Reading a minibinder interface on a Serratia DUF7480 protein

A tryptophan on a β-strand is the landmark of this site, with charged side chains, glycines and a loop tyrosine making up much of the rest. It belongs to our target, a DUF7480 domain-containing protein from Serratia, and the sequence shown may be just one domain.

Target: MKKILLLFIPLFISGCPMGDKVNLRPAKATVAGSKICIFVDRNDMEREESLLKVAIWQYGNDNYDYEKSYVNTPVALEPGKCVPGVDEYDFIPGEGYSIIVSTPLHPYEAGFIVWKRGEEVVLESN

Starting binder, 63 residues in three helices: QLSPEDLNNPEKMLYRFLLRHRREHGKPAFKVSEEKAREYGISPEMSRKIRQLVFEEILKQQQ

The predicted pose of the binder on its target:
Amino acid sequence: MKKILLLFIPLFISGCPMGDKVNLRPAKATVAGSKICIFVDRNDMEREESLLKVAIWQYGNDNYDYEKSYVNTPVALEPGKCVPGVDEYDFIPGEGYSIIVSTPLHPYEAGFIVWKRGEEVVLESN
Amino acid sequence: QLSPEDLNNPEKMLYRFLLRHRREHGKPAFKVSEEKAREYGISPEMSRKIRQLVFEEILKQQQ
């Protein structure tokens, strides 16, 4: 083993200024029934991953409005399936949201605006 | 039900601005909406309602 192993340390110093956005992949939003469903398309996720966290940020707020951790209650995130726990959140028509779904491999982000068309919930990408 | 006729003057200014912006750009102007609402002294709740009114007007014009 060479004493030059310390030379690998400089390679780790080139940090990304926005760590949460390194490896960021897209998530998608759809409406199922009257509920909003967040999912990762099969093209963006090859296999099931462990769900670590769901965070919902309402545009204009300083902090996340909702955070749920799954570290202590393991849950699978399957390609194309609705992320559990999102249906607990009360989305407000006329507001915009960013939802970050974190796994050990990637953060997945969906951004959208919620609208109401009569009694129907409608989503628009932003 | 809120209508554009119910808006006071600053609120009508925001409504017209957002409607024009959306027609020009084809997208909701959420960040711009929040900035203009704060500039005009419009509450976040009313700003949300005005964004919804703009959406409804755009939808009517597409039909």

Every structure here is computed, and every effect on binding is a prediction, not a measurement.

That tryptophan is Trp115, and the binder's Pro28, Arg51 and Phe55 all start out against it. Binder Arg48 and Arg51 form salt bridges with the target's Glu95, and binder Arg22 forms one with its Glu124. Each candidate is made by mutating the running best and is then compared with it.

1. We begin with p.Pro44His and p.Gln52Ala, both in helix 3. Pro44 has no stable contact, while Gln52 lies against the target's Lys116 and hydrogen-bonds to its backbone. The predicted effect is negative, and the candidate cannot be placed on the target with confidence. Alanine cannot supply that side-chain hydrogen bond, a plausible cause, though the histidine may also matter.

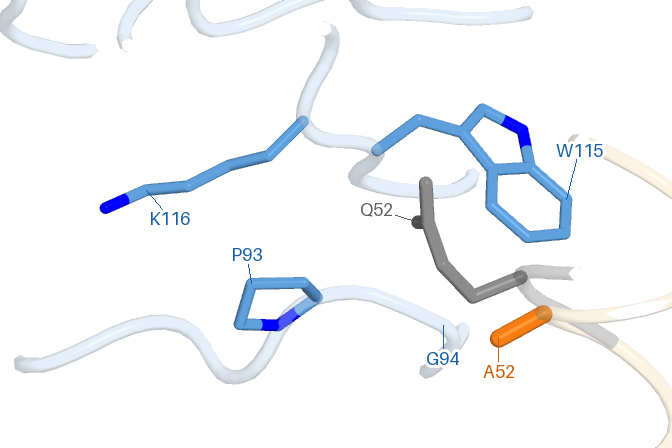
Binder p.Gln52Ala near Trp115 and Lys116, with the old side chain gray, the new one orange and target residues blue. Only one of the repeated predictions is pictured each time, with dashes for its possible hydrogen bonds; a bond that most other predictions lack is treated as absent in the text.

2. Next come p.Arg48Leu, p.Glu56Ile and p.Leu59Ile. Besides its salt bridge, Arg48 rests along the target from Ile92 to Glu95; Glu56 grazes the target's Lys116, and Leu59 meets its Arg117. The modelled interface deteriorates, leaving no reliable pose. Leucine cannot pair with a carboxylate, and isoleucine suits a helix less well than the residues it replaces, so there are several suspects.

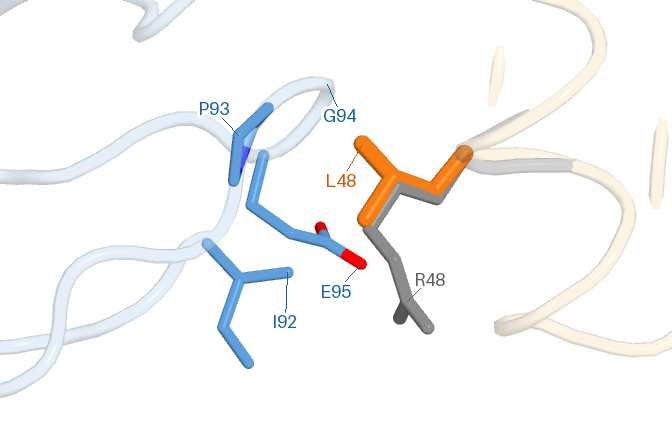
Binder p.Arg48Leu, overlaid on the earlier pose, beside target residues Ile92 to Glu95.

3. Now p.Gln52Leu alone changes the residue that hydrogen-bonds to the target's Lys116 backbone. This is a poorer predicted binder, with an uncertain placement. Leucine keeps much of glutamine's bulk but lacks its amide. Taken with the alanine variant, this suggests that filling the space is not enough and the polar group matters.

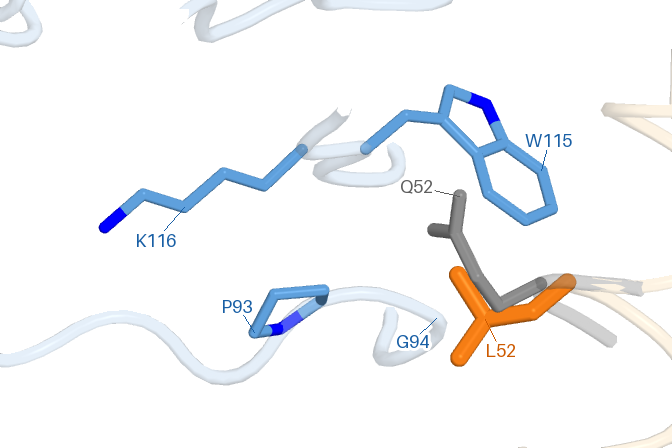
Binder p.Gln52Leu near the target's Trp115 and Lys116.

4. With p.Lys36Leu we move to helix 2, where the lysine has no lasting contact with the target. The modelled interface improves, and this becomes the running best. Leucine makes no steady contact either, so the contacts offer no explanation. It might stabilize the helix, but that is conjecture.

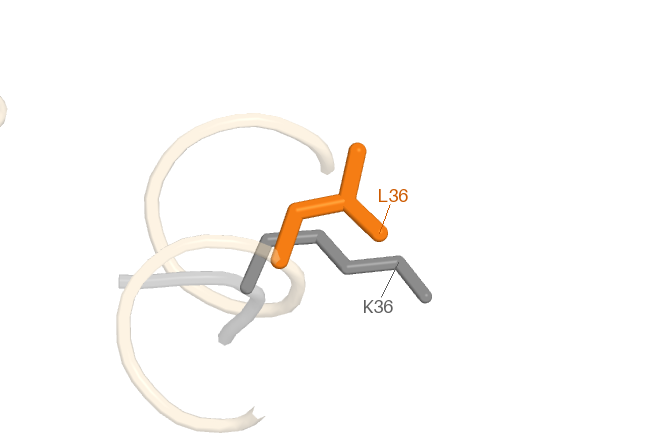
Binder p.Lys36Leu, with no target residue close enough to draw.

5. Here p.Gly26Ser and p.Phe30Arg join p.Arg48Lys. Gly26 brushes the target's Glu124, Phe30 lies against its Tyr59, Glu95, Gly96 and Ile113, and Arg48 pairs with Glu95. The predicted effect is strongly negative, and no trustworthy pose emerges. Arginine brings a charge to a partly hydrophobic patch, serine restricts a loop, and lysine shortens the reach to Glu95; any of these could contribute.

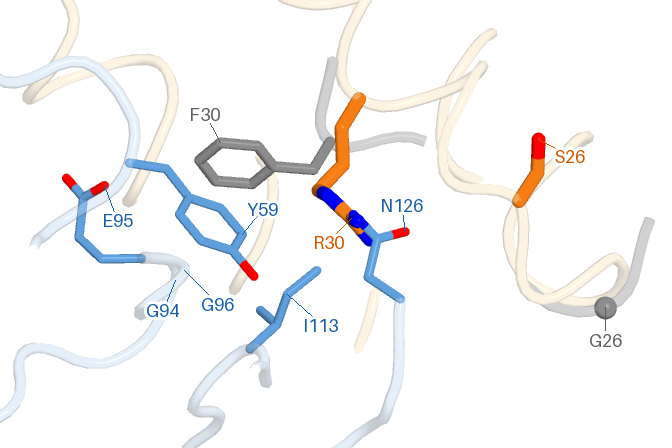
Binder p.Phe30Arg and p.Gly26Ser, overlaid on the earlier pose, with target residues including Tyr59, Glu95 and Ile113.

6. In helix 1, p.Lys12Arg replaces a lysine that has no steady partner on the target. Predicted binding is essentially unchanged, and the running best stands. The arginine finds no partner either, as we might expect from a conservative exchange outside the interface.

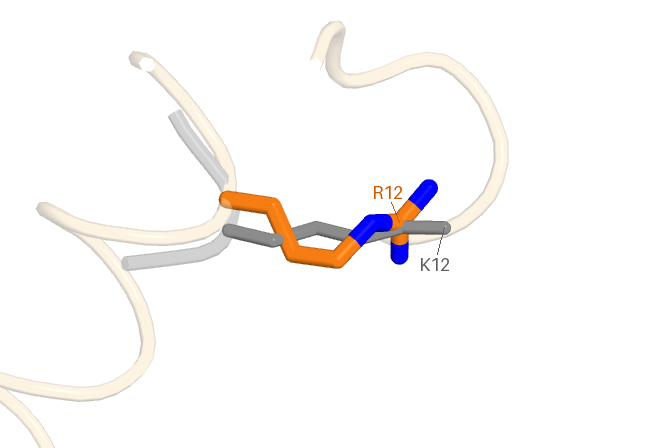
Binder p.Lys12Arg, with no target residue in drawing range.

7. This candidate pairs p.Arg48Lys with p.Phe55Tyr. Arg48 bridges to the target's Glu95, and Phe55 sits against its Trp115 and Val122. The result is a much poorer predicted binder, without a dependable pose. Both mutations look mild, yet lysine lacks arginine's flat, multiply hydrogen-bonding tip, and tyrosine brings a hydroxyl to a nonpolar contact. We cannot separate their effects.

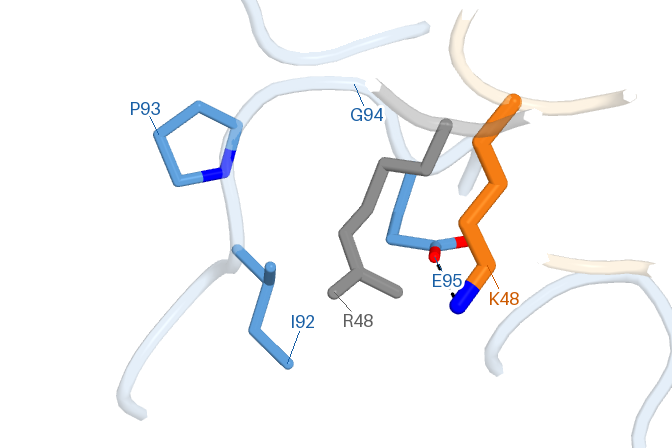
Binder p.Arg48Lys beside the target's Ile92, Pro93, Gly94 and Glu95.

8. Consider p.Met13Leu, p.Arg48Lys and p.Arg51Lys. Met13 has no regular target contact. Both arginines pair with the target's Glu95, and Arg51 also hydrogen-bonds to its Gly94 backbone and leans on Trp115. The modelled interface deteriorates sharply, and the placement becomes uncertain. Since the charges are preserved, arginine's shape and hydrogen bonding may be what counts, although an effect of Leu13 on the fold remains possible.

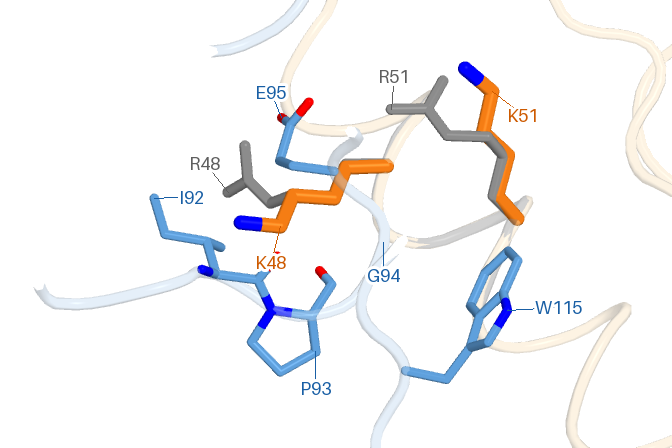
Binder p.Arg48Lys and p.Arg51Lys, overlaid on the earlier pose, near the target's Gly94, Glu95 and Trp115.

9. Now take p.Asn9Ala and p.Glu34Leu. Asn9 has no stable contact, and Glu34, in helix 2, only skims the target's Tyr59 and Gly60. The predicted effect is strongly positive, giving us a new running best. Leu34 now settles against Tyr59, while Ala9 stays out of the interface. A nonpolar side chain probably suits that aromatic ring better than a carboxylate does, though alanine could also help by steadying helix 1.

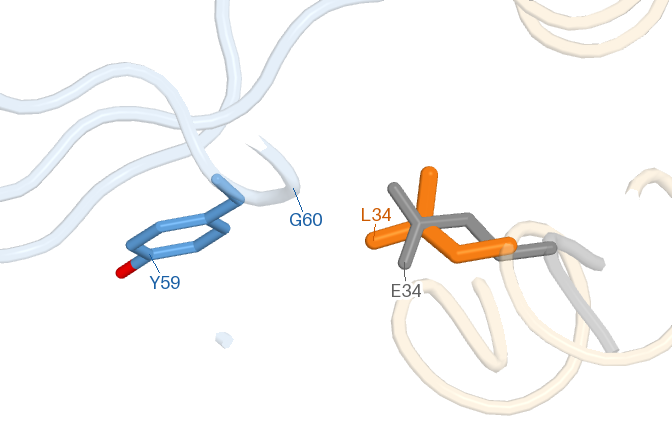
Binder p.Glu34Leu beside the target's Tyr59 and Gly60.

10. Back in helix 3, we have p.Pro44Gln, p.Arg48Glu and p.Gln52Pro. Pro44 now lightly touches the target's Glu95, Arg48 pairs with it, and Gln52 bonds to the Lys116 backbone. Predicted binding is far poorer, with no convincing pose. Glu48 would face a like charge, and proline both removes the side-chain amide and tends to break a helix. Either could be enough.

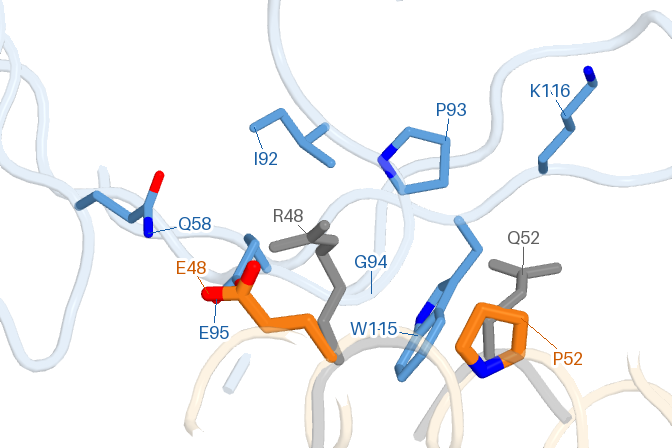
Binder p.Arg48Glu and p.Gln52Pro, overlaid on the earlier pose, with target residues including Glu95 and Lys116.

11. The mutations p.Pro44Phe, p.Gln52Phe and p.Phe55Tyr replace residues that meet the target at Glu95 (faintly), at Lys116, and at Trp115 and Val122, respectively. The modelled interface deteriorates greatly, and the binder has no assured position. Like the other replacements for Gln52, phenylalanine cannot make its hydrogen bond. Crowding by the larger side chains may add to the loss.

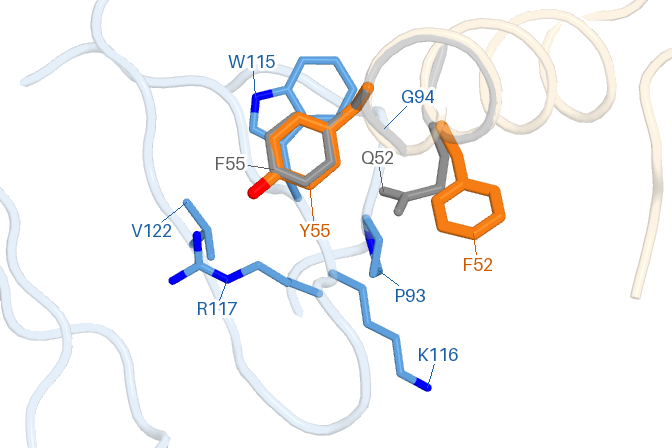
Binder p.Phe55Tyr and p.Gln52Phe, overlaid on the earlier pose, near the target's Trp115, Lys116 and Val122.

12. One mutation falls in each helix with p.Arg16Asp, p.Ala37Gln and p.Lys49Glu. None of the old residues holds a contact with the target. This is a better predicted binder, and it takes over as the running best. The new residues make no steady contacts, so the gain has no direct explanation. The binder's charge shifts in the negative direction, which might matter, but no single mutation can be credited.

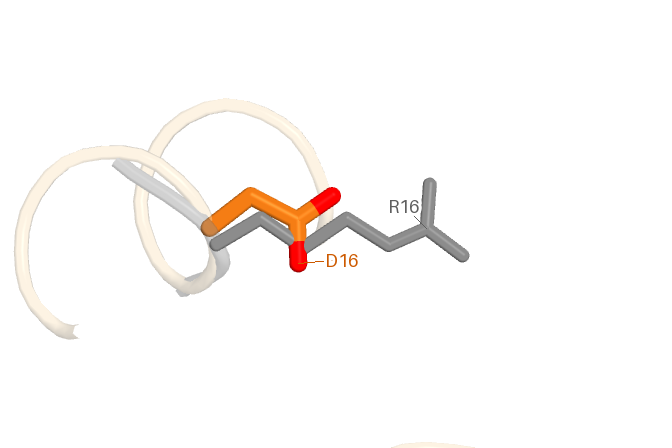
Binder p.Arg16Asp, with no target residue near enough to show.

13. We turn to p.Phe30Leu, p.Arg48Leu and p.Phe55Tyr. On the target, Phe30 covers Tyr59, Glu95, Gly96 and Ile113; Arg48 meets Ile92, Gly94 and Glu95; and Phe55 meets Trp115 and Val122. The predicted effect is heavily negative. Leu30 keeps Tyr59 and Ile113 but loses Glu95 and Gly96. Leu48 gives up Ile92 and the salt bridge, and Tyr55 loses Val122. The interface thins at every mutated position, so the cost may well be shared.

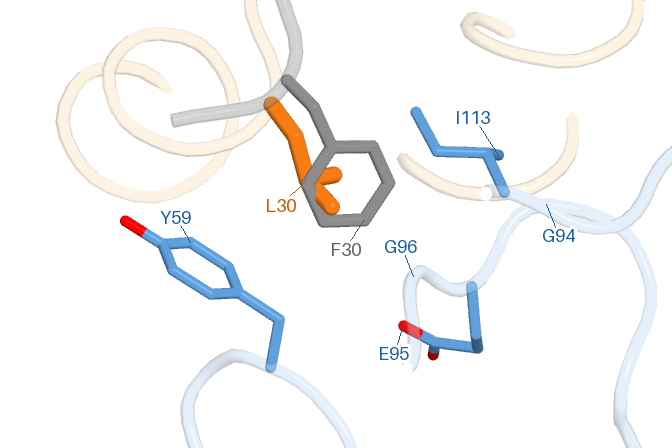
Binder p.Phe30Leu with the target's Tyr59, Gly94, Glu95, Gly96 and Ile113.

14. The trio p.Glu24Lys, p.Tyr40Trp and p.Leu53Ala changes residues with no persistent target contact. The modelled interface is about as good as before, so we keep the running best. The replacements also stay clear of the target, which may be why a charge reversal and changes in size are tolerated together.

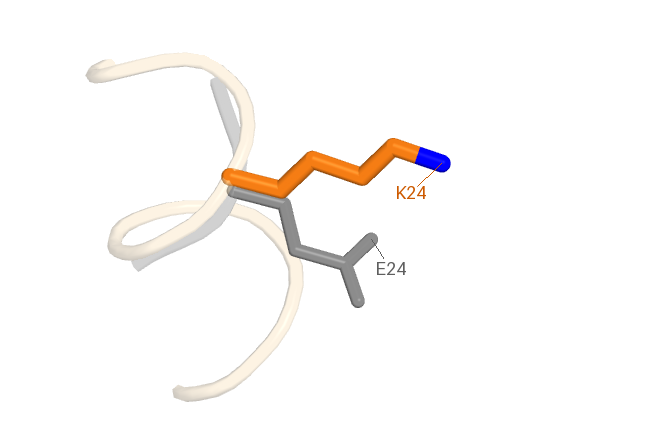
Binder p.Glu24Lys, with no target residue close enough to appear.

15. At the binder's N-terminus, p.Gln1Ser replaces a glutamine that does not engage the target. The predicted effect is neutral, and the mutation is not retained. Serine makes no steady contact either; this end of the chain probably has little say in the interface.

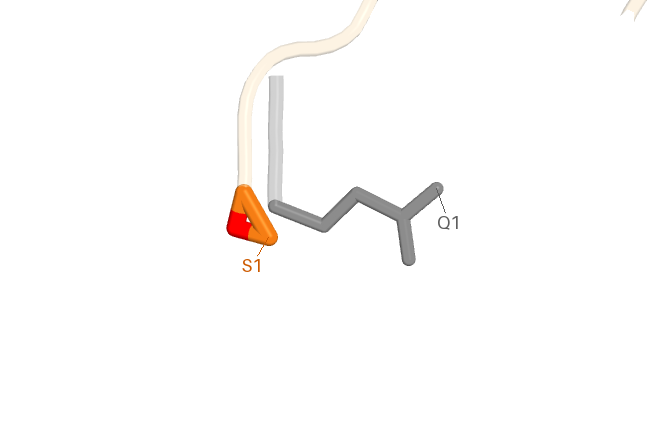
Binder p.Gln1Ser, with the old binder overlaid on the new pose and no target residue in range.

16. With p.Phe55Asp, we change only the ring that rests on the target's Trp115 and Val122. The modelled interface deteriorates severely. Asp55 holds no stable contact, and the binder shifts on the target. A short, charged side chain is costly to bury and cannot cover this hydrophobic surface, so we infer that Phe55 helps anchor the pose.

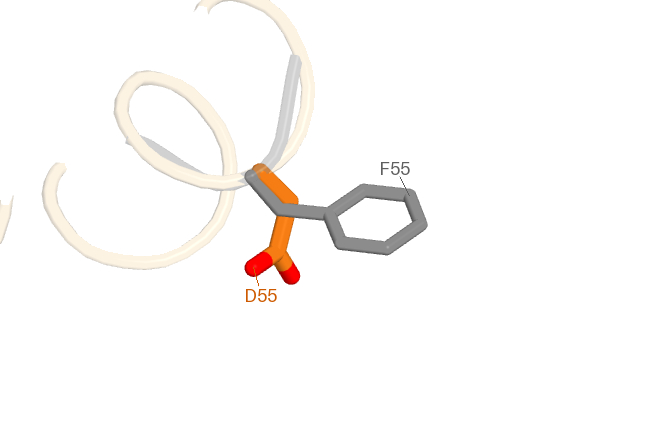
Binder p.Phe55Asp, with the old binder overlaid on the new pose and no target residue close enough to draw.

17. The mutation p.Leu2Val shortens a side chain in the opening loop that has no regular target contact. Predicted binding hardly moves, and the running best stays. Valine likewise remains off the target, consistent with a position that contributes little.

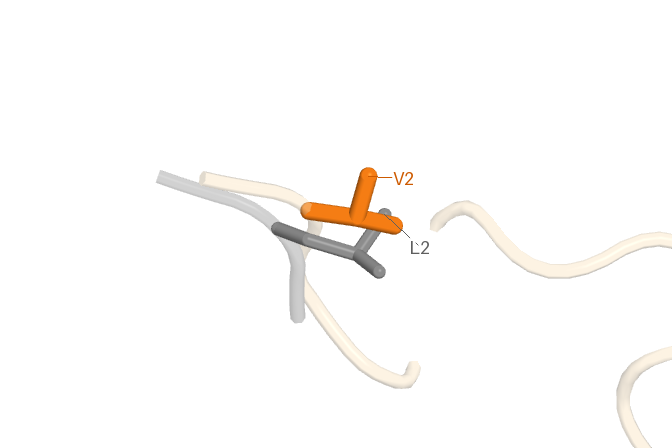
Binder p.Leu2Val, with the old binder overlaid on the new pose and no target residue nearby to show.

18. Here p.Lys12Arg returns alongside p.Ser47Ala; neither old residue has a steady target contact. The predicted effect is negligible, and neither mutation is kept. Both new residues stay out of the interface, and any help alanine gives helix 3 does not show.

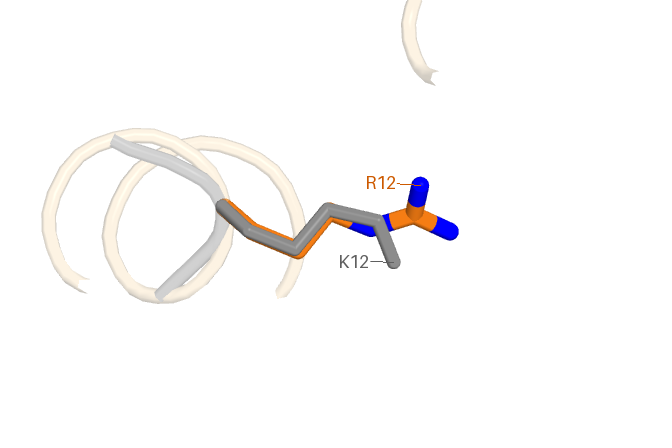
Binder p.Lys12Arg, with no target residue within drawing distance.

The best design overall is candidate 12, carrying p.Asn9Ala, p.Arg16Asp, p.Glu34Leu, p.Lys36Leu, p.Ala37Gln and p.Lys49Glu. It is a far better predicted binder than the start, and its interface is modelled with confidence.

Final binder: QLSPEDLNAPEKMLYDFLLRHRREHGKPAFKVSLELQREYGISPEMSREIRQLVFEEILKQQQ

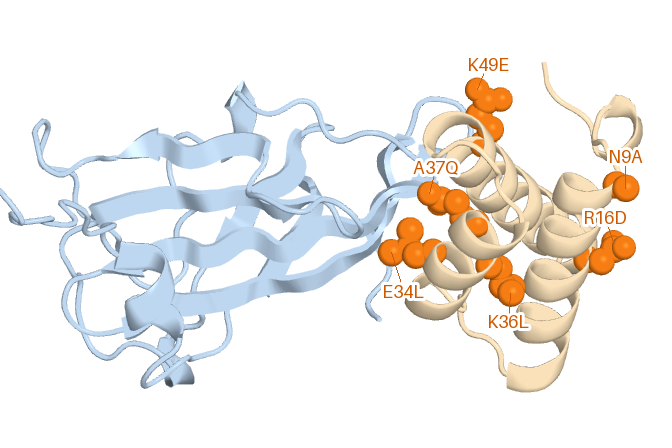
The final complex, with the target pale blue, the binder pale orange and side chains that differ from the start as orange spheres.

So what does this target want? The predictions favor a hydrophobic ring at binder position 55, against the target's Trp115 and Val122, and a glutamine at 52 to hydrogen-bond with its Lys116 backbone. Single mutations support both. They also favor arginines at 48 and 51 facing the target's Glu95 and Gly94, phenylalanine at 30 spanning its Tyr59 and Ile113, and leucine at 34 against Tyr59, though that evidence comes from combined mutations.

Binder Arg22, Pro28 and Leu59 complete the interface, meeting the target around Glu124, Ile113 and Arg117. The first two are never varied, and Leu59 never alone. Positions outside the interface leave more freedom and sometimes bring predicted gains that contacts do not explain.

The predictions argue against an acid at 55 or a nonpolar residue at 52. They also counsel caution with apparently gentle swaps at the interface, since every candidate with lysine at 48 or 51, or tyrosine at 55, is a much poorer predicted binder.